# Side-chain requirements of a minibinder for Echinococcus dynein light chain

The target was Dynein light chain type 1 2, from Echinococcus.

Target sequence: MSNNERFEWKLNDFDMGIKDIVIEALSINDDKLRIAEHIKEHADLLYGGPHHCIVGKDFYGVGTQEKWMQCRMGDLKVYLYKSPRWSS

Starting minibinder sequence: MEEERKYYTYTFELSNGVVIEVSPSKEMLILFLADPEAAREYVRELAEQFGIDNFEIVGRRYLKEEE

This is the structural model for those sequences.
């Protein structure tokens, strides 16, 4: 029954709740800035922060972070990771 | 732990259409506000980790938001 909309997910140390956050952000916002803000703010609230979020195309992630996720939908890529440096 | 959960949010919009949403430490945020070049260097270092080059910073926002 899905609409053939394809989300490609890679999760490292995130639970499935992050998928709901990302899907909601993409559904209610058309603006990449608002998408990134939505995802970062909700991830910070749900999992404890801080998180950094990158939204766009033509970038690639180097999985050097311990907690990260990636979502691709068409040309759009979302990369979210937790910054360990700011938790001290 | 944190009573306000005050993560200072700094948003960079790049000319290639990529948006970077980060939370610098309070000390870093103060530095970014006092020295805009420091903010550019921070974004360049971060962007390099993700293979983003050939860009200009075309928009910046700094806000603490809690929702």
């Amino acid at each position: 029954m899905s609409n053939n909309e394809r989300f490609e997910w890679k999760l490292n140390d995130f639970d499935m709740g992050i998928k709901d956050i990302v899907i909601e952000a993409l559904s209610i916002n058309d603006d990449k800035l608002r998408i990134a803000e939505h995802i970062k703010e909700h991830a910070d609230l749900l999992y404890g922060g801080p998180h950094h979020c990158i939204v766009g195309k033509d970038f690639y992630g180097v999985g050097t972070q311990e907690k990260w996720m990636q979502c691709r939908m068409g040309d759009l890529k979302v990369y979210l990771y937790k910054s360990p440096r700011w938790s001290s | 732990m944190e009573e306000e959960r005050k993560y200072y949010t700094y948003t960079f919009e790049l000319s290639n259409g990529v948006v970077i949403e980060v939370s610098p430490s309070k000390e870093m945020l103060i530095l970014f506000l006092a020295d805009p070049e420091a903010a550019r260097e921070y974004v360049r270092e971060l962007a390099e980790q993700f293979g983003i080059d050939n860009f200009e910073i075309v928009g910046r926002r700094y806000l603490k938001e809690e929702e």

All structures and binding effects were predicted computationally, and none was measured experimentally.

## The N-terminal loop and first strand

Each round modified the working design, the best obtained so far, which was initially the starting sequence. Round 1 introduced Tyr7Glu into a binder loop, where the tyrosine lay against target Asp44, Gly49 and Pro50 and hydrogen-bonded to the Gly49 backbone. Computed binding went down, and no reliable pose emerged. Glutamate probably sacrificed the ring's packing while bringing negative charge near Asp44.

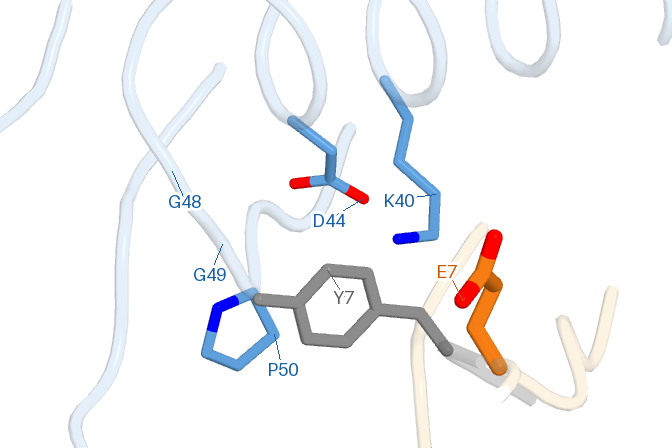
Tyr7Glu, with the old side chain in gray, the new one in orange, and target residues including Asp44, Gly49 and Pro50 in blue. Here and below, any dashes link polar atoms that lie close in one sampled model; some don't hold up in repeat predictions, and the text doesn't count them.

In round 2, Thr11Lys replaced a first-strand threonine that rested on target Leu33. The variant was inferior by the score and could not be placed with confidence. A long, charged side chain may have suited this nonpolar contact poorly.

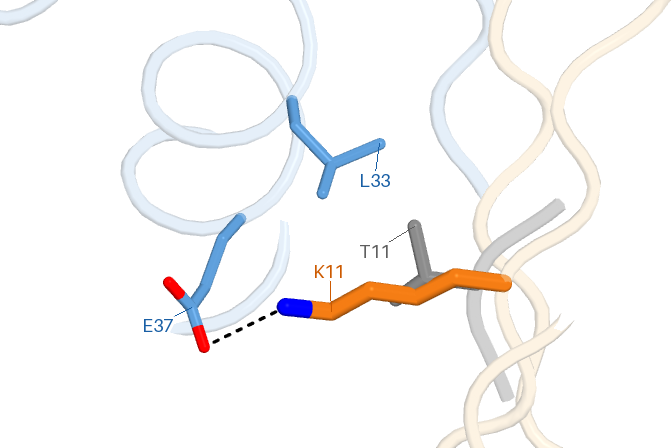
Thr11Lys beside target Leu33 and Glu37.

Round 3 tested Tyr7Thr, exchanging the ring that covered target Asp44, Gly49 and Pro50 for a small, neutral side chain. The predicted effect was negative, and the binding mode was uncertain. Since threonine added no charge, loss of the tyrosine itself seemed the likelier cause.

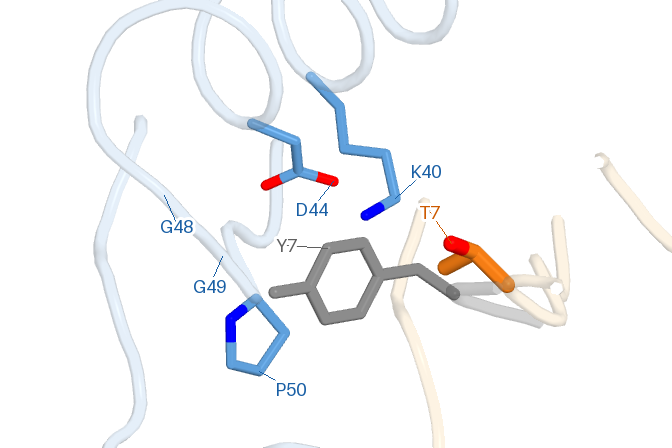
Tyr7Thr near target Asp44, Gly49 and Pro50.

## The second helix and the interface loops

The substitution in round 4 was Phe50Arg, in the binder's second helix. The phenylalanine nestled among target Ile54, Phe59, Tyr60, Gly61, Tyr79 and Tyr81, with a main-chain hydrogen bond to Tyr60. Computed binding fell sharply, leaving no dependable pose. This largely aromatic, hydrophobic patch presumably could not compensate for burying a charge.

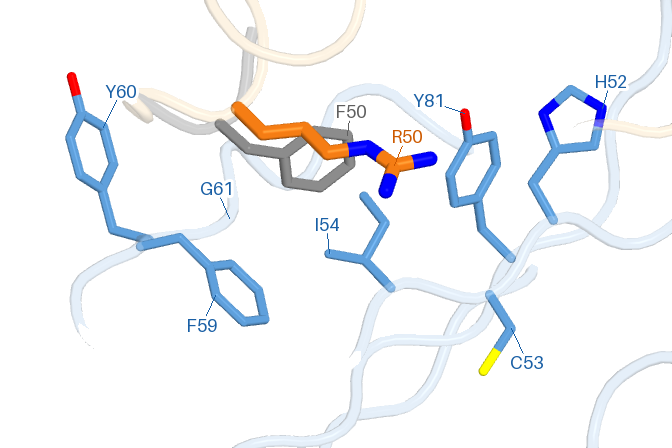
Phe50Arg, laid onto the earlier design's pose, among target residues including Ile54, Phe59, Tyr60 and Tyr81.

Round 5 made Tyr7Arg, at the binder's contact with target Asp44, Gly49 and Pro50. The modelled interface deteriorated, and its geometry became uncertain. Acidic, neutral and basic replacements had now all fared worse, suggesting that the tyrosine's shape and hydrogen bond mattered more than charge.

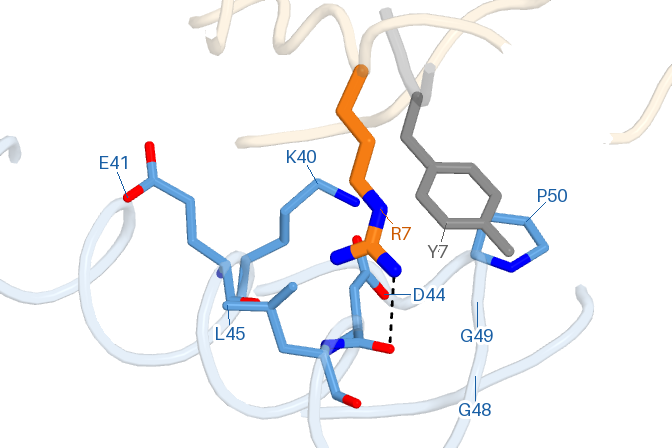
Tyr7Arg near target Glu41, Asp44, Gly49 and Pro50.

In round 6, Ser23His altered a loop serine that hydrogen-bonded to target Lys40 and, through its backbone, to target His52. The predicted effect was strongly negative, so the starting sequence remained the working design. No trustworthy pose was obtained, but the imidazole ring may have been too bulky for the site.

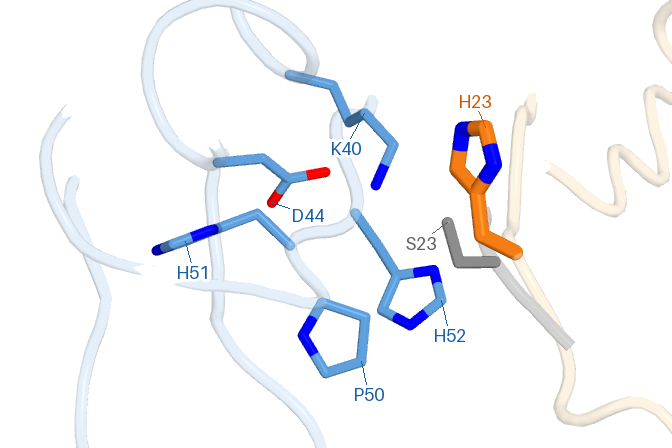
Ser23His with target Lys40, Pro50 and His52.

Round 7 introduced Ser25Asn at a loop position with no persistent target contact. Computed binding went up, and the substitution entered the working design. The asparagine only grazed target Trp86 and Ser88. Elsewhere, binder Thr9 and Tyr42 gained hydrogen bonds to target Glu41 and Trp86, respectively, and binder Ser23 settled against target Pro50. Packing was lost between binder Thr9 and target Lys40, and between binder Phe50 and target Tyr60. The benefit may therefore have come indirectly, from a small adjustment of the interface.

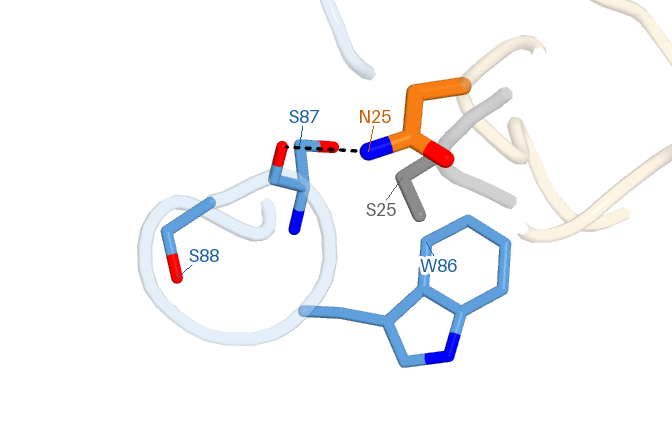
Ser25Asn beside target Trp86, Ser87 and Ser88.

## The binder's strands and an adjoining loop

Arg61Trp, in round 8, replaced a third-strand arginine that leaned on target Leu33 and formed a salt bridge with target Glu37. This variant was inferior by the score to the working design. Tryptophan found no lasting contact, and the hydrogen bonds gained in round 7 disappeared, although binder Thr9 again packed against target Lys40. Loss of the charge pair plausibly contributed to the decline.

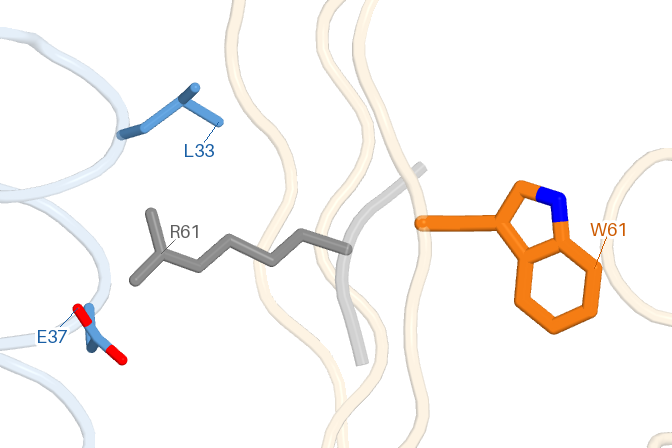
Arg61Trp with target Leu33 and Glu37.

Round 9 examined Pro24Ser, at a loop proline that touched target Trp86. The modelled interface deteriorated markedly, and the binder could not be positioned reliably. Proline probably supplied both a nonpolar surface for the indole ring and a restraint on the loop.

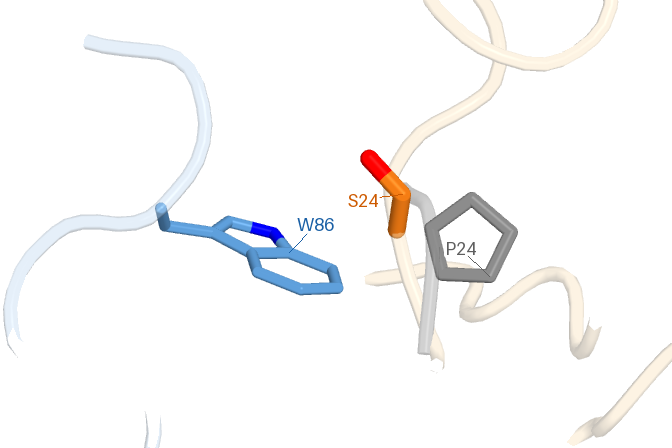
Pro24Ser next to target Trp86.

In round 10, Glu21Val changed the binder's second strand. The glutamate contacted target Ala36, Glu37, Lys40 and Cys53 and hydrogen-bonded to the backbones of Glu37 and Cys53, with its charge close to that of Glu37. The predicted effect was positive, and the substitution was retained. Valine kept the packing against Ala36, Glu37 and Lys40 and the main-chain bond to Cys53. Binder Thr11 gained packing and a hydrogen bond with target Glu37, and binder Thr9 regained packing with target Lys40, while binder Tyr42 lost its bond to target Trp86. A strand-favoring, neutral side chain likely relieved repulsion while preserving the fit.

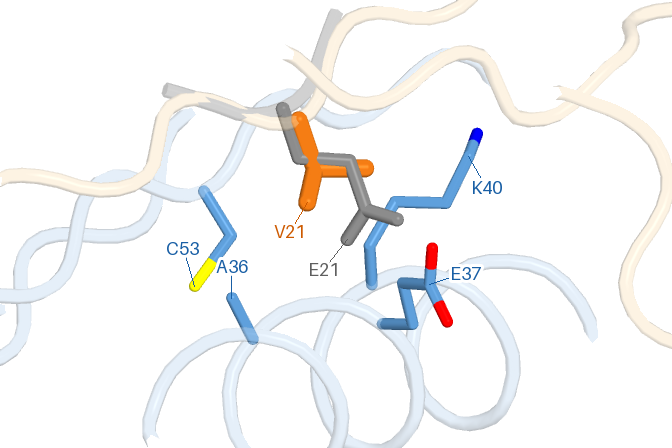
Glu21Val among target Ala36, Glu37, Lys40 and Cys53.

Round 11 applied Ile20Arg to the neighboring strand residue, which sat against target Ile54. Computed binding dropped steeply, with no credible pose. As at binder position 50, a charged side chain seemed a poor replacement for a hydrophobic contact.

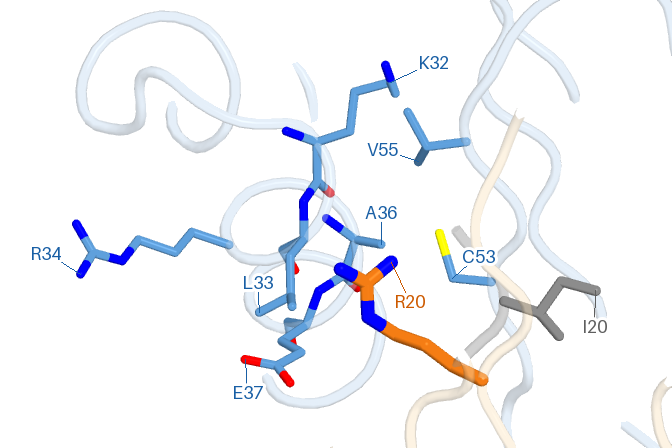
Ile20Arg, laid onto the earlier design's pose, with target residues including Lys32, Leu33, Cys53 and Val55.

Val18Ile followed in round 12, at a second-strand valine that only brushed target Ile54, Val55, Gly56 and Lys57. The modelled interface improved, and the variant became the working design. Isoleucine packed against target Phe59, suggesting that its extra carbon bridged a gap to the aromatic patch. Farther away, target Glu41 gained a salt bridge with binder Arg5 and a contact with binder Leu63, while a hydrogen bond between binder Tyr7 and target Arg85 was lost.

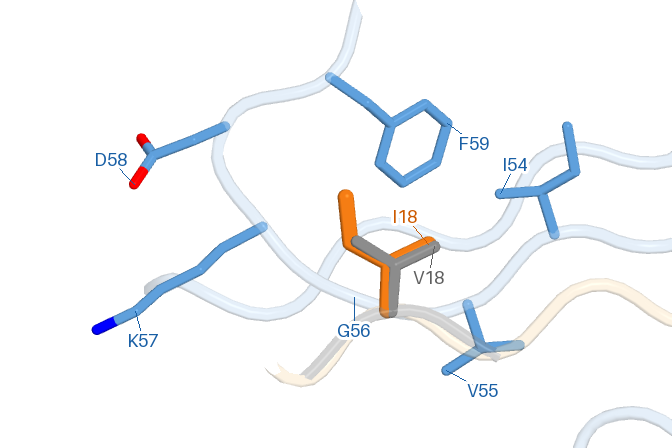
Val18Ile alongside the target segment from Ile54 to Phe59.

## The aromatic patch and the periphery

Round 13 made Ile52Ala, shortening a binder loop residue that also touched target Phe59. The variant was far inferior by the score. Alanine made no consistent target contact, the salt bridge from binder Arg5 vanished, and binder Tyr8 and Thr9 lost hydrogen bonds to target Lys40. The larger side chain may thus have helped to seat the whole binder.

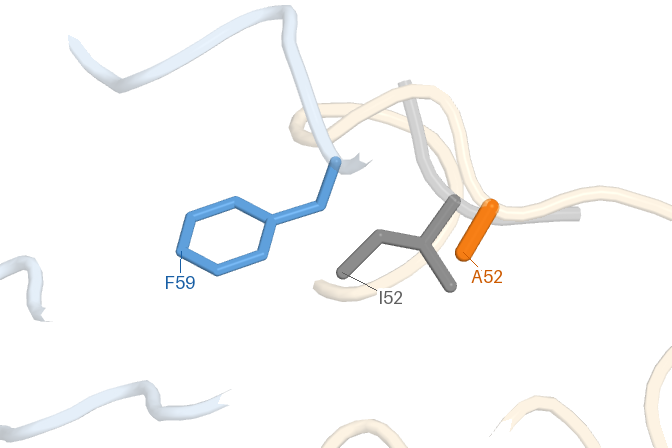
Ile52Ala beside target Phe59.

In round 14, Ala34Ser altered a first-helix position that had no stable contact with the target. Computed binding was essentially unchanged, and alanine was kept. Serine likewise made no lasting contact, which probably explained the neutral result.

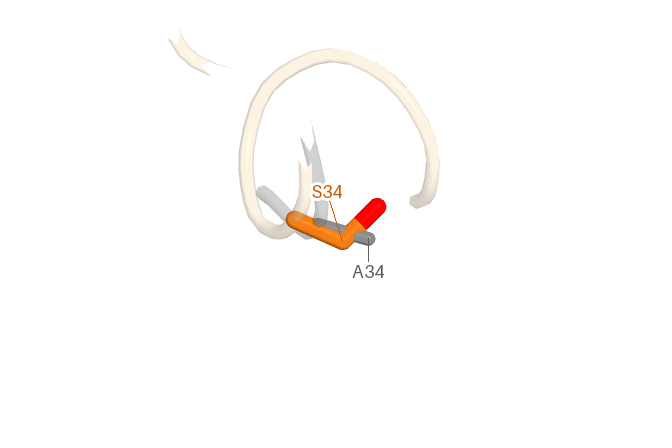
Ala34Ser, with no target residue close enough to be drawn.

Round 15 tested Glu66Gln in the binder's C-terminal tail, where the glutamate had no regular partner on the target. The predicted effect was about neutral, and the substitution was not carried forward. Glutamine found no partner either, so this charge appeared to matter little.

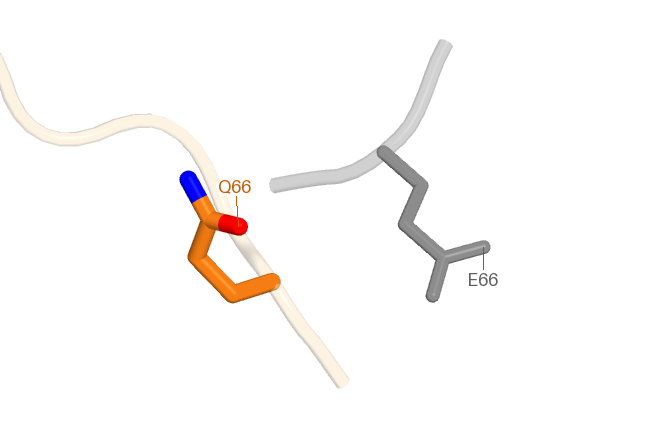
Glu66Gln, with the old binder laid onto the new pose and no target residue near enough to be drawn.

Gly17His, in round 16, added a side chain to a second-strand residue whose backbone hydrogen-bonded to target Lys32. Computed binding went down substantially, and the complex could not be modelled confidently. Histidine may have crowded the target or disfavored a backbone conformation accessible to glycine.

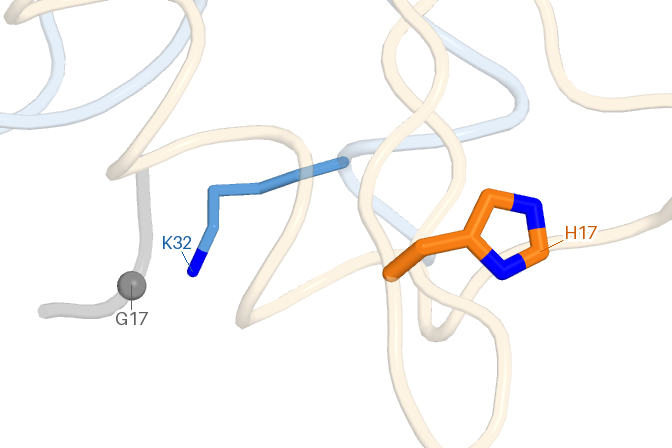
Gly17His, laid onto the earlier design's pose, near target Lys32.

## The interface as a whole

The best design combined Val18Ile/Glu21Val/Ser25Asn. It was far superior to the start by the score, although its interface was predicted with only moderate confidence.

Final sequence: MEEERKYYTYTFELSNGIVIVVSPNKEMLILFLADPEAAREYVRELAEQFGIDNFEIVGRRYLKEEE

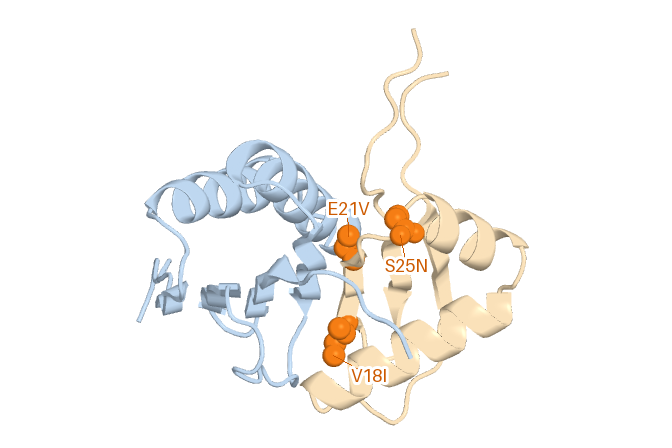
The whole final complex, with the target in pale blue, the binder in pale orange and the side chains of Val18Ile/Glu21Val/Ser25Asn as orange spheres.

The predictions favored a binder whose second strand paired, through the backbones of Val19 and Val21, with target Val55 and Cys53. Beside this pairing, they favored substantial hydrophobic side chains at binder Ile18, Ile20, Phe50 and Ile52, covering the target patch around Ile54 and Phe59. Facing target Glu37, the preferred binder residues were a neutral valine at 21, threonine at 11 and a salt-bridging arginine at 61. Elsewhere on the binder, the models preferred tyrosine at 7, glycine at 17, a small serine at 23, proline at 24 and asparagine at 25.

The largest predicted penalties came from placing arginine at binder position 20 or 50, trimming Ile52 to alanine, putting histidine at 17 or 23, and exchanging Pro24 for serine. The predictions thus argued against charge or lost bulk at the hydrophobic contacts, added bulk at the small interface residues, and an acidic side chain directly opposite target Glu37.